The target is a bacterial PPC domain-containing protein, with this sequence: MYKKTKEGIIIGRIGYGEDLLTALLQVAKKENITLAKVEAIGALQRATIFYYHQDIKKYESVRFHEPMEIISLLGNISIKDGEPMVHAHVSLGNSKGELFGGHLASESIVFACEFMIFPLSGVSLERRLDDKTGLFLWDIK

The starting binder is a nanobody, numbered sequentially along its chain: QVQLVESGGGLVQVGGSLRLSCVVSGSDVDLPIMGWYRQAPGKRREMVADITSDGTTKYAGSVKGRFTISRDNAKKTSYLQMNNVKPEDTGVYYCRLLIPDFYWGQGTQVTVSS

Predicted structure:
Amino acid sequence: MYKKTKEGIIIGRIGYGEDLLTALLQVAKKENITLAKVEAIGALQRATIFYYHQDIKKYESVRFHEPMEIISLLGNISIKDGEPMVHAHVSLGNSKGELFGGHLASESIVFACEFMIFPLSGVSLERRLDDKTGLFLWDIK
Amino acid sequence: QVQLVESGGGLVQVGGSLRLSCVVSGSDVDLPIMGWYRQAPGKRREMVADITSDGTTKYAGSVKGRFTISRDNAKKTSYLQMNNVKPEDTGVYYCRLLIPDFYWGQGTQVTVSS
């Protein structure tokens, strides 16, 4: 559920019980977003994040089976293999005020979330495999 | 190097059945959500089905009641059972893995003949 500002900024909420990552992807696809900045705050009923082990080039998942505050979600939206991709990191706070962070993954279930998406124009970026990191990164030429 | 390999596509008659599978290799994480998408000629990829790590499913309205998604977490494999197929089910079927980056398989062709 979202609106556009005069400047073209998308402002909205992710519904209770929705998957945060897939909901943002759905907005990006519906609005034909090819490049954007994304931010959000709110709370999750439960969360999944990933950590990338640079030496072995593999992700490790970390799951939180408790409510978590979304202290920050910062990311971008760009095209990978012809489809929009949301690449976001989150900082999550527990009931004791301890902070945990990583790559936002699916199965992060919203309690309440307000987001903003800032579409960008005039530049075309795609993600390509980077051999040094093993990650799909922006192909900046 | 995460790789997704689809198999099980082919020619199937209207009303028939087909089972697709997708094996994920090169990842040692728990795979949170796995999905199947399809693309008819000249159209965008569309969601067919998603399944969470604990087995919760979601289907496109056009396939609900006819297709069943399942997964084997130990084998890192998802399955799409396609029953009572229709001509509009023709297309390339892709499995999708959503970890921080998107991963797609190369796709498997399903052709529904009358």

All the structures and binding effects described here are computed, and none has been measured.

Is P32L, in the binder's CDR1, harmful or helpful to the complex? Helpful, and by a large predicted margin. The proline lies against the target's F50, S106 and E107, and leucine trades S106 for T48. In CDR3, the binder's I99 gains a backbone-to-backbone hydrogen bond with target S106, while P100 and D101 reach target A105 and K80, although the binder's V29 and P100 each give up a contact. Removing the rigid proline may let both loops settle better. This variant becomes the template, the design on which further mutations are made.

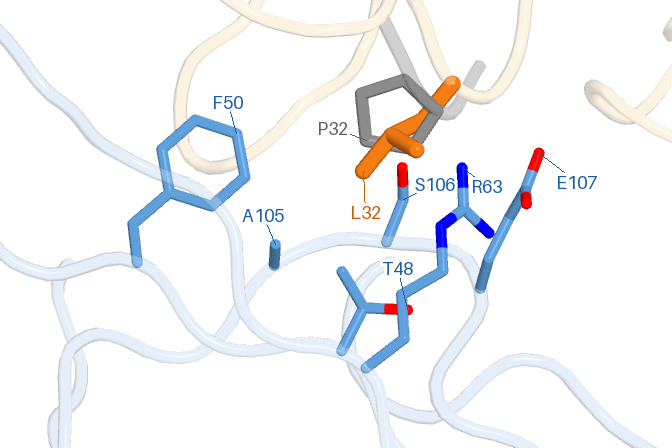
P32L beside the target's T48, F50, S106 and E107, with the old side chain in gray, the new one in orange and target residues in blue. The close-ups each come from a single predicted structure, whose polar contacts are dashed; the discussion ignores those that don't recur across predictions.

Does F102L, in CDR3, weaken the interaction? Yes, it is predicted to. The phenylalanine rests on the target's K80, E83, P84 and M85, and its backbone hydrogen-bonds to K80. Leucine only grazes P84, and the neighboring binder residue D101 loses its hold on K80. A broad, flat ring seems to cover this surface in a way that a smaller, branched side chain cannot. The template keeps F102.

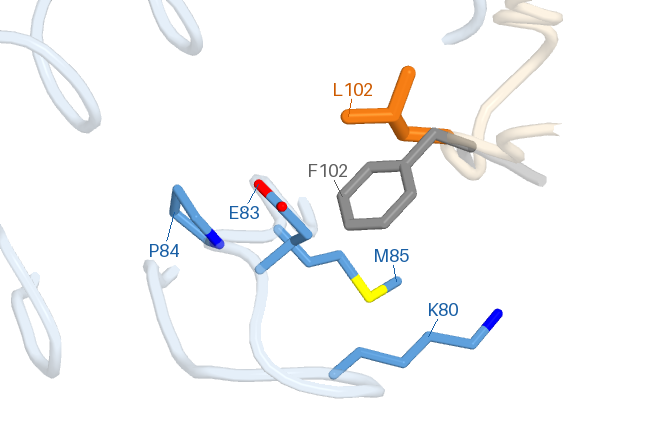
F102L with the target's K80, E83, P84 and M85.

Compared with the template, does S53A in CDR2 improve binding? No, predicted binding declines. The serine hydroxyl forms hydrogen bonds with the target's R63 and E107, and alanine retains only the backbone bond to E107. Since little else changes, the hydroxyl, which can both donate and accept hydrogen bonds, is probably what suits this charged spot. Serine stays.

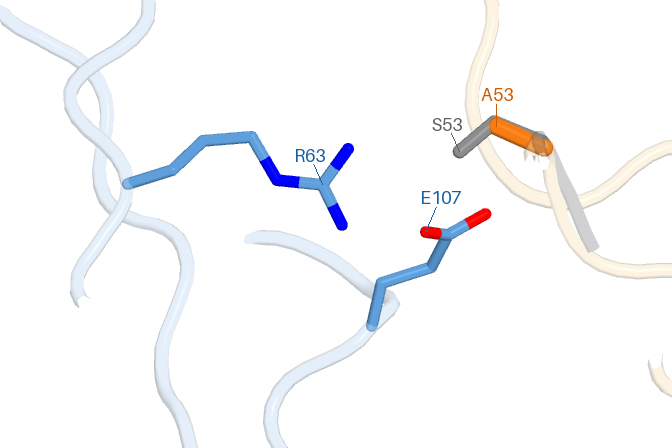
S53A near the target's R63 and E107.

Does D28E, in CDR1, help or harm the complex? Neither, as the prediction is roughly neutral. The aspartate makes a salt bridge with the target's K58, whereas the longer glutamate hardly meets that lysine. The binder's L32 also slips off target T48. The salt bridge therefore looks dispensable, at least when the negative charge remains. The template is unchanged.

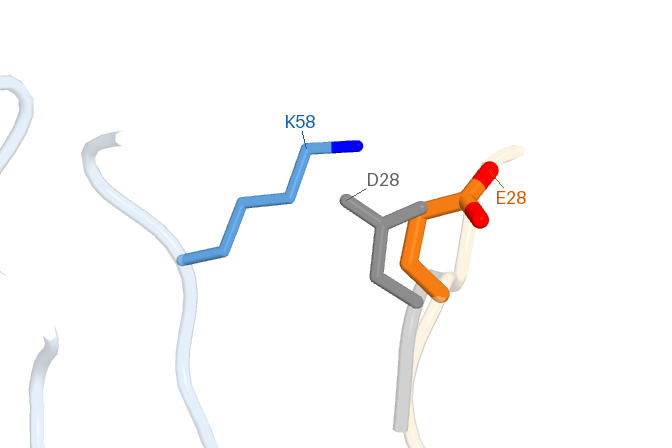
D28E and the target's K58.

Does T52W, in CDR2, loosen the binder's grip? No, the modelled interaction tightens. Threonine touches only the target's E107, while tryptophan spans D19, E107 and I109. Its large ring can cover both the hydrophobic isoleucine and the carbon stems of the acidic residues, which plausibly outweighs the lost contact between binder L32 and target T48. T52W joins P32L in the template.

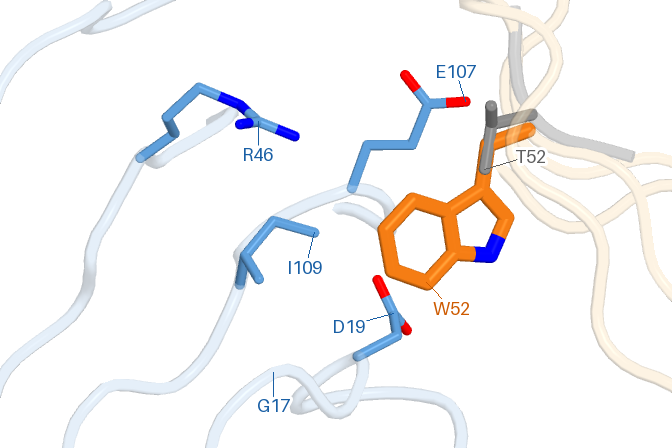
T52W among the target's G17, D19, R46, E107 and I109.

Does the D28W variant bind better than the template? No, computed binding falls sharply. The salt bridge to the target's K58 disappears, and tryptophan finds no lasting contact in its place. The binder's V29 also leaves target F50 and Y59, and its I33 leaves target D19. Since D28E gives up the same bridge at no clear cost, the likelier problem is that a bulky, uncharged ring disturbs the placement of CDR1. D28 is retained.

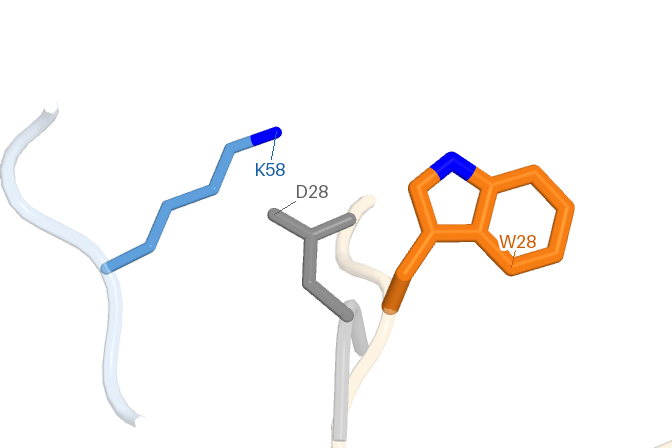
D28W and the target's K58.

Is P100I, in CDR3, harmful or helpful? Helpful, according to the prediction. Proline sits against the target's F50, H103 and A105, and isoleucine keeps all of these while adding Y59. A hydrophobic side chain is a natural match for this aromatic patch, but the mutation also frees the backbone from proline's ring, so the gain need not come from the added contact. P100I is carried into the template.

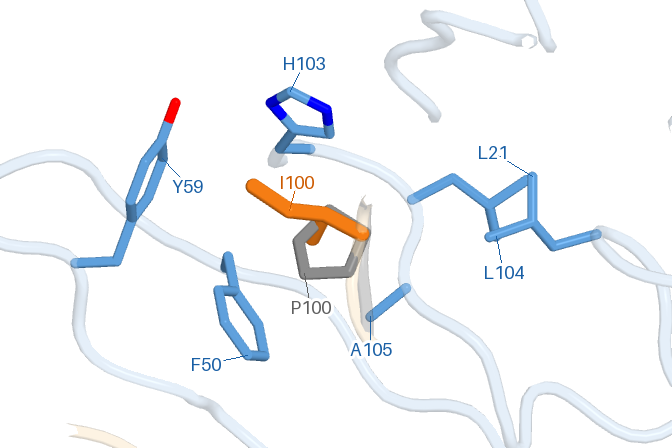
P100I against the target's F50, Y59, H103 and A105.

Does D54V, in CDR2, weaken the interaction? Yes, the computed interaction is weaker. The aspartate forms a salt bridge with the target's R46, and valine makes no stable contact with the target at all. Having neither a charge nor a hydrogen-bonding side chain, valine offers the arginine little, which is the probable source of the loss. The template keeps D54.

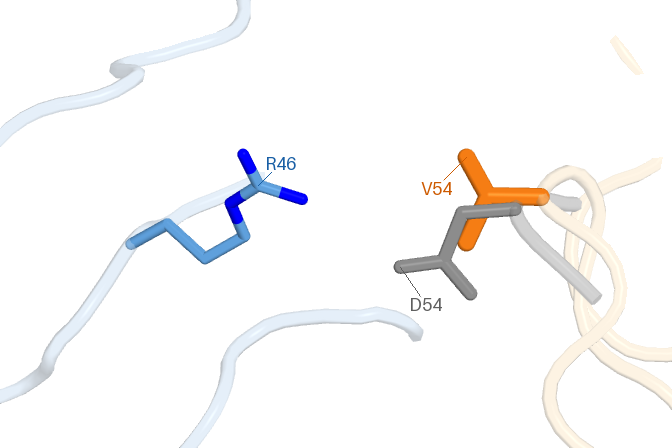
D54V and the target's R46.

Set against the template, does I100K improve binding? No, the two are predicted to be on a par. Lysine keeps isoleucine's contacts with the target's F50, Y59 and H103 but loses A105, presumably using its long carbon chain as a hydrophobic surface. Elsewhere, the binder's V29 reaches target E60 and its S53 bonds to target R63, while its framework residue R44 loses hydrogen bonds to target K29 and N32. Isoleucine remains.

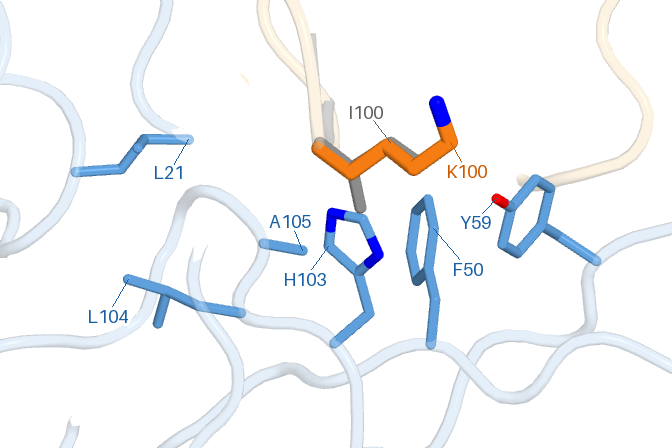
I100K beside the target's F50, Y59, H103 and A105.

Is D101Y, in CDR3, good or bad for the complex? The prediction says it is harmful. Both side chains touch the target's K80 and M85, and tyrosine adds F136, but it cannot make the aspartate's salt bridge with K80. Backbone hydrogen bonds from binder I99 to target S106 and from binder F102 to target K80 also go, as does the contact between binder W52 and target E107. The charge pair may help hold CDR3 in position, and extra packing apparently does not compensate. D101 stays.

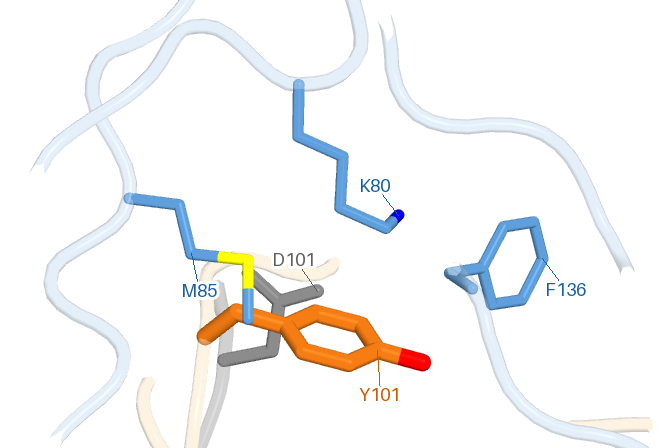
D101Y with the target's K80, M85 and F136.

Does L98N, in CDR3, weaken the interaction? Yes, and the predicted loss is large. Leucine nestles against L21, T22 and L25 on a target helix, as well as S106. Asparagine keeps the packing and backbone bond with S106 and adds a hydrogen bond to T22, but abandons both target leucines. The binder's framework arginines, R44 and R45, lose polar contacts too. A new hydrogen bond seems a poor exchange for covering a hydrophobic patch, and the template keeps L98.

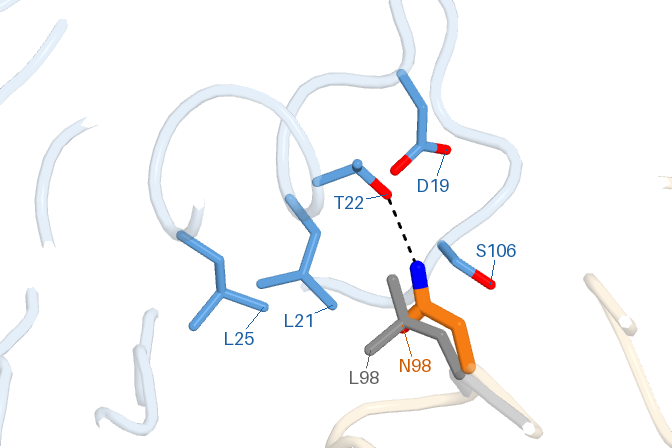
L98N near the target's L21, T22, L25 and S106.

Does I100A bind more tightly than the template? No, modelled binding is about level. Alanine still touches the target's F50 and A105 but falls short of Y59 and H103, and the binder's D28 loses its salt bridge to target K58. With isoleucine, lysine and alanine faring alike, the earlier gain at this position probably owes more to removing proline than to reaching Y59. The template keeps I100.

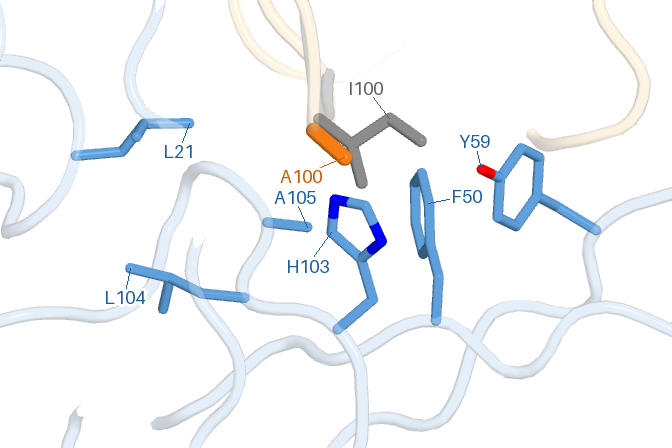
I100A beside the target's F50, Y59, H103 and A105.

Is L32I helpful or harmful to the complex? Harmful, by the computed result. In the current template, the leucine touches only the target's E107. Isoleucine touches F50 and S106 as well, and the binder's F102 picks up target L25. The contacts do not explain the decline, which is a reminder that touching more residues is no guarantee of a better fit. Leucine stays.

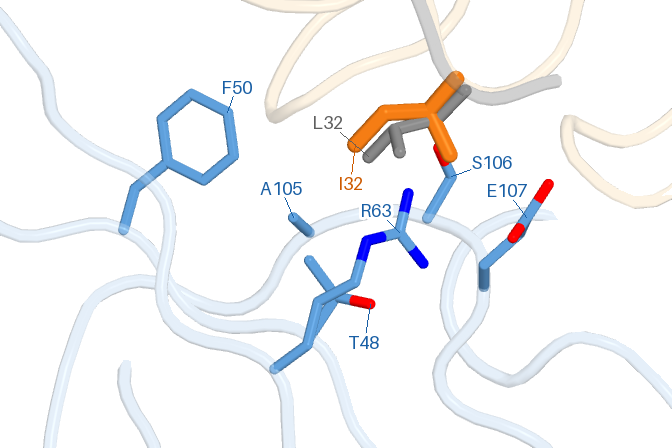
L32I among the target's T48, F50, S106 and E107.

Does L32T weaken the interaction? No, predicted binding is essentially unaffected. Threonine keeps the contact with the target's E107 and adds packing and a hydrogen bond with S106. The binder's D30 gains a hydrogen bond to target S61 and a salt bridge to target R63, while its R44 loses hydrogen bonds to target K29 and N32, and its I99 loses one to S106. These changes may cancel out, and position 32 evidently need not be hydrophobic. The template is unchanged.

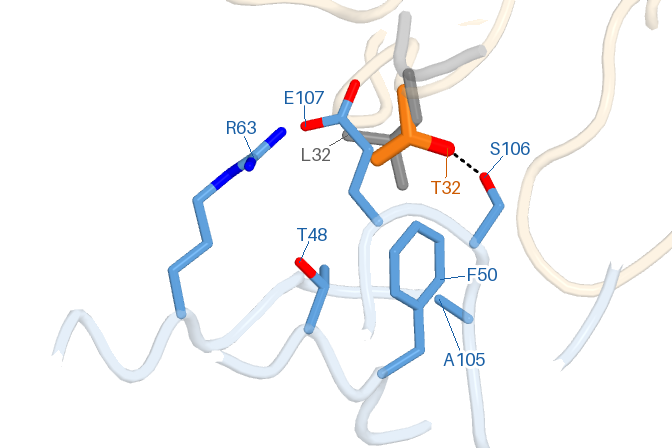
L32T among the target's F50, R63, S106 and E107.

Does I33P, in CDR1, improve on the template? No, predicted binding drops steeply. Isoleucine lies against the target's D19, S106 and E107, and proline misses D19. The binder's W52 gains a hydrogen bond to D19, but its V29 comes away from target F50 and Y59, and its R45 loses a salt bridge with target E83. Proline restricts the backbone and lacks an amide hydrogen, so it may distort the loop well beyond its own position. I33 is retained.

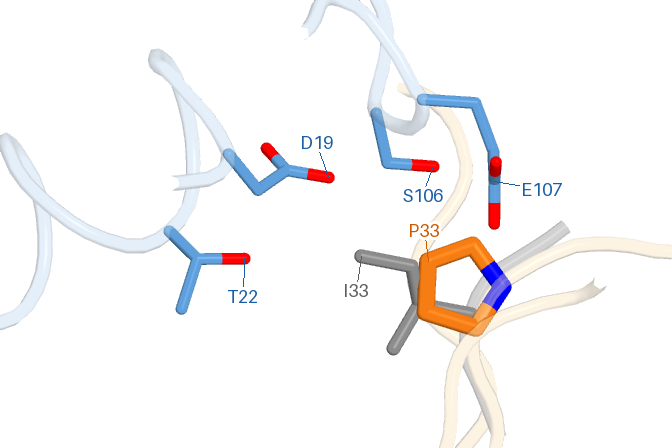
I33P with the target's D19, T22, S106 and E107.

Is L98H harmful or helpful to the complex? Harmful, and strongly so in the prediction. Histidine keeps the contact with the target's L21 and the backbone bond to S106, but no longer packs against T22, L25 or S106. The binder's R96 also ends up near the like-charged target K29. As with asparagine, a more polar side chain appears unable to replace leucine against this helix, so L98 stays.

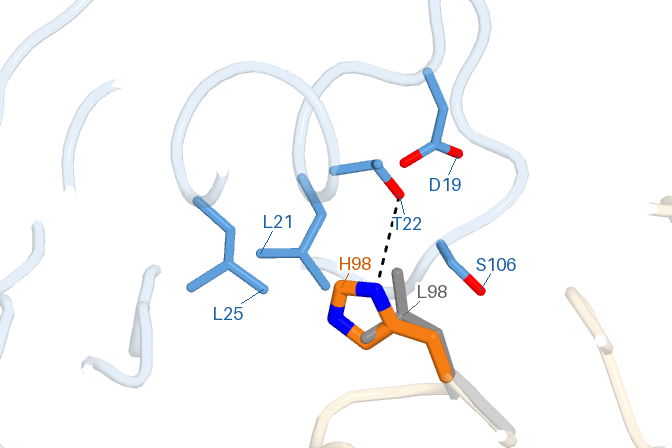
L98H near the target's L21, T22, L25 and S106.

The best design overall carries P32L, T52W and P100I. It is predicted to bind far better than the starting nanobody, with a confidently modelled interface, and its sequence is: QVQLVESGGGLVQVGGSLRLSCVVSGSDVDLLIMGWYRQAPGKRREMVADIWSDGTTKYAGSVKGRFTISRDNAKKTSYLQMNNVKPEDTGVYYCRLLIIDFYWGQGTQVTVSS

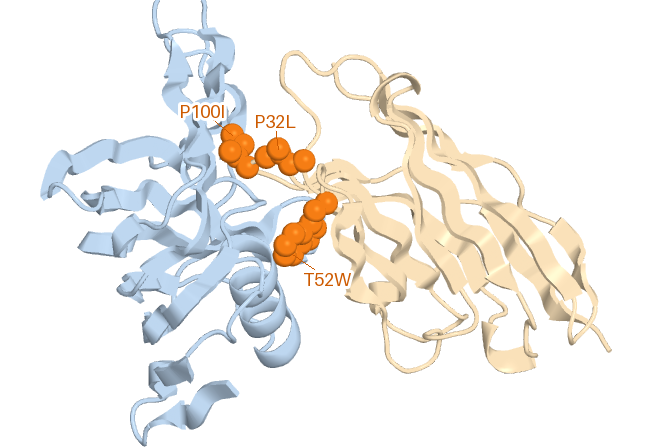
The whole final complex, with the target in pale blue, the binder in pale orange and the side chains that differ from the start as orange spheres.

For this target, the predictions favor a binder with well-fitted nonpolar side chains at a few key positions. They favor leucine at 98 against the target's L21, T22 and L25, an aromatic ring at 102 over target K80 and M85, tryptophan at 52 across target D19, E107 and I109, and isoleucine at 33 beside target S106. Around these, they favor polar partners for the target's charges: the binder's S53 hydroxyl for E107, its D54 for R46 and its D101 for K80.

Other binder positions allow more choice. Position 100 does about equally well with isoleucine, lysine or alanine, position 32 with leucine or threonine (though less well with isoleucine), and position 28 with either acidic residue. The predictions argue against proline at 32, 33 or 100, tryptophan at 28, polar replacements for L98, shrinking F102 to leucine, and trading the hydroxyl at 53 or the charges at 54 and 101 for hydrophobic surface.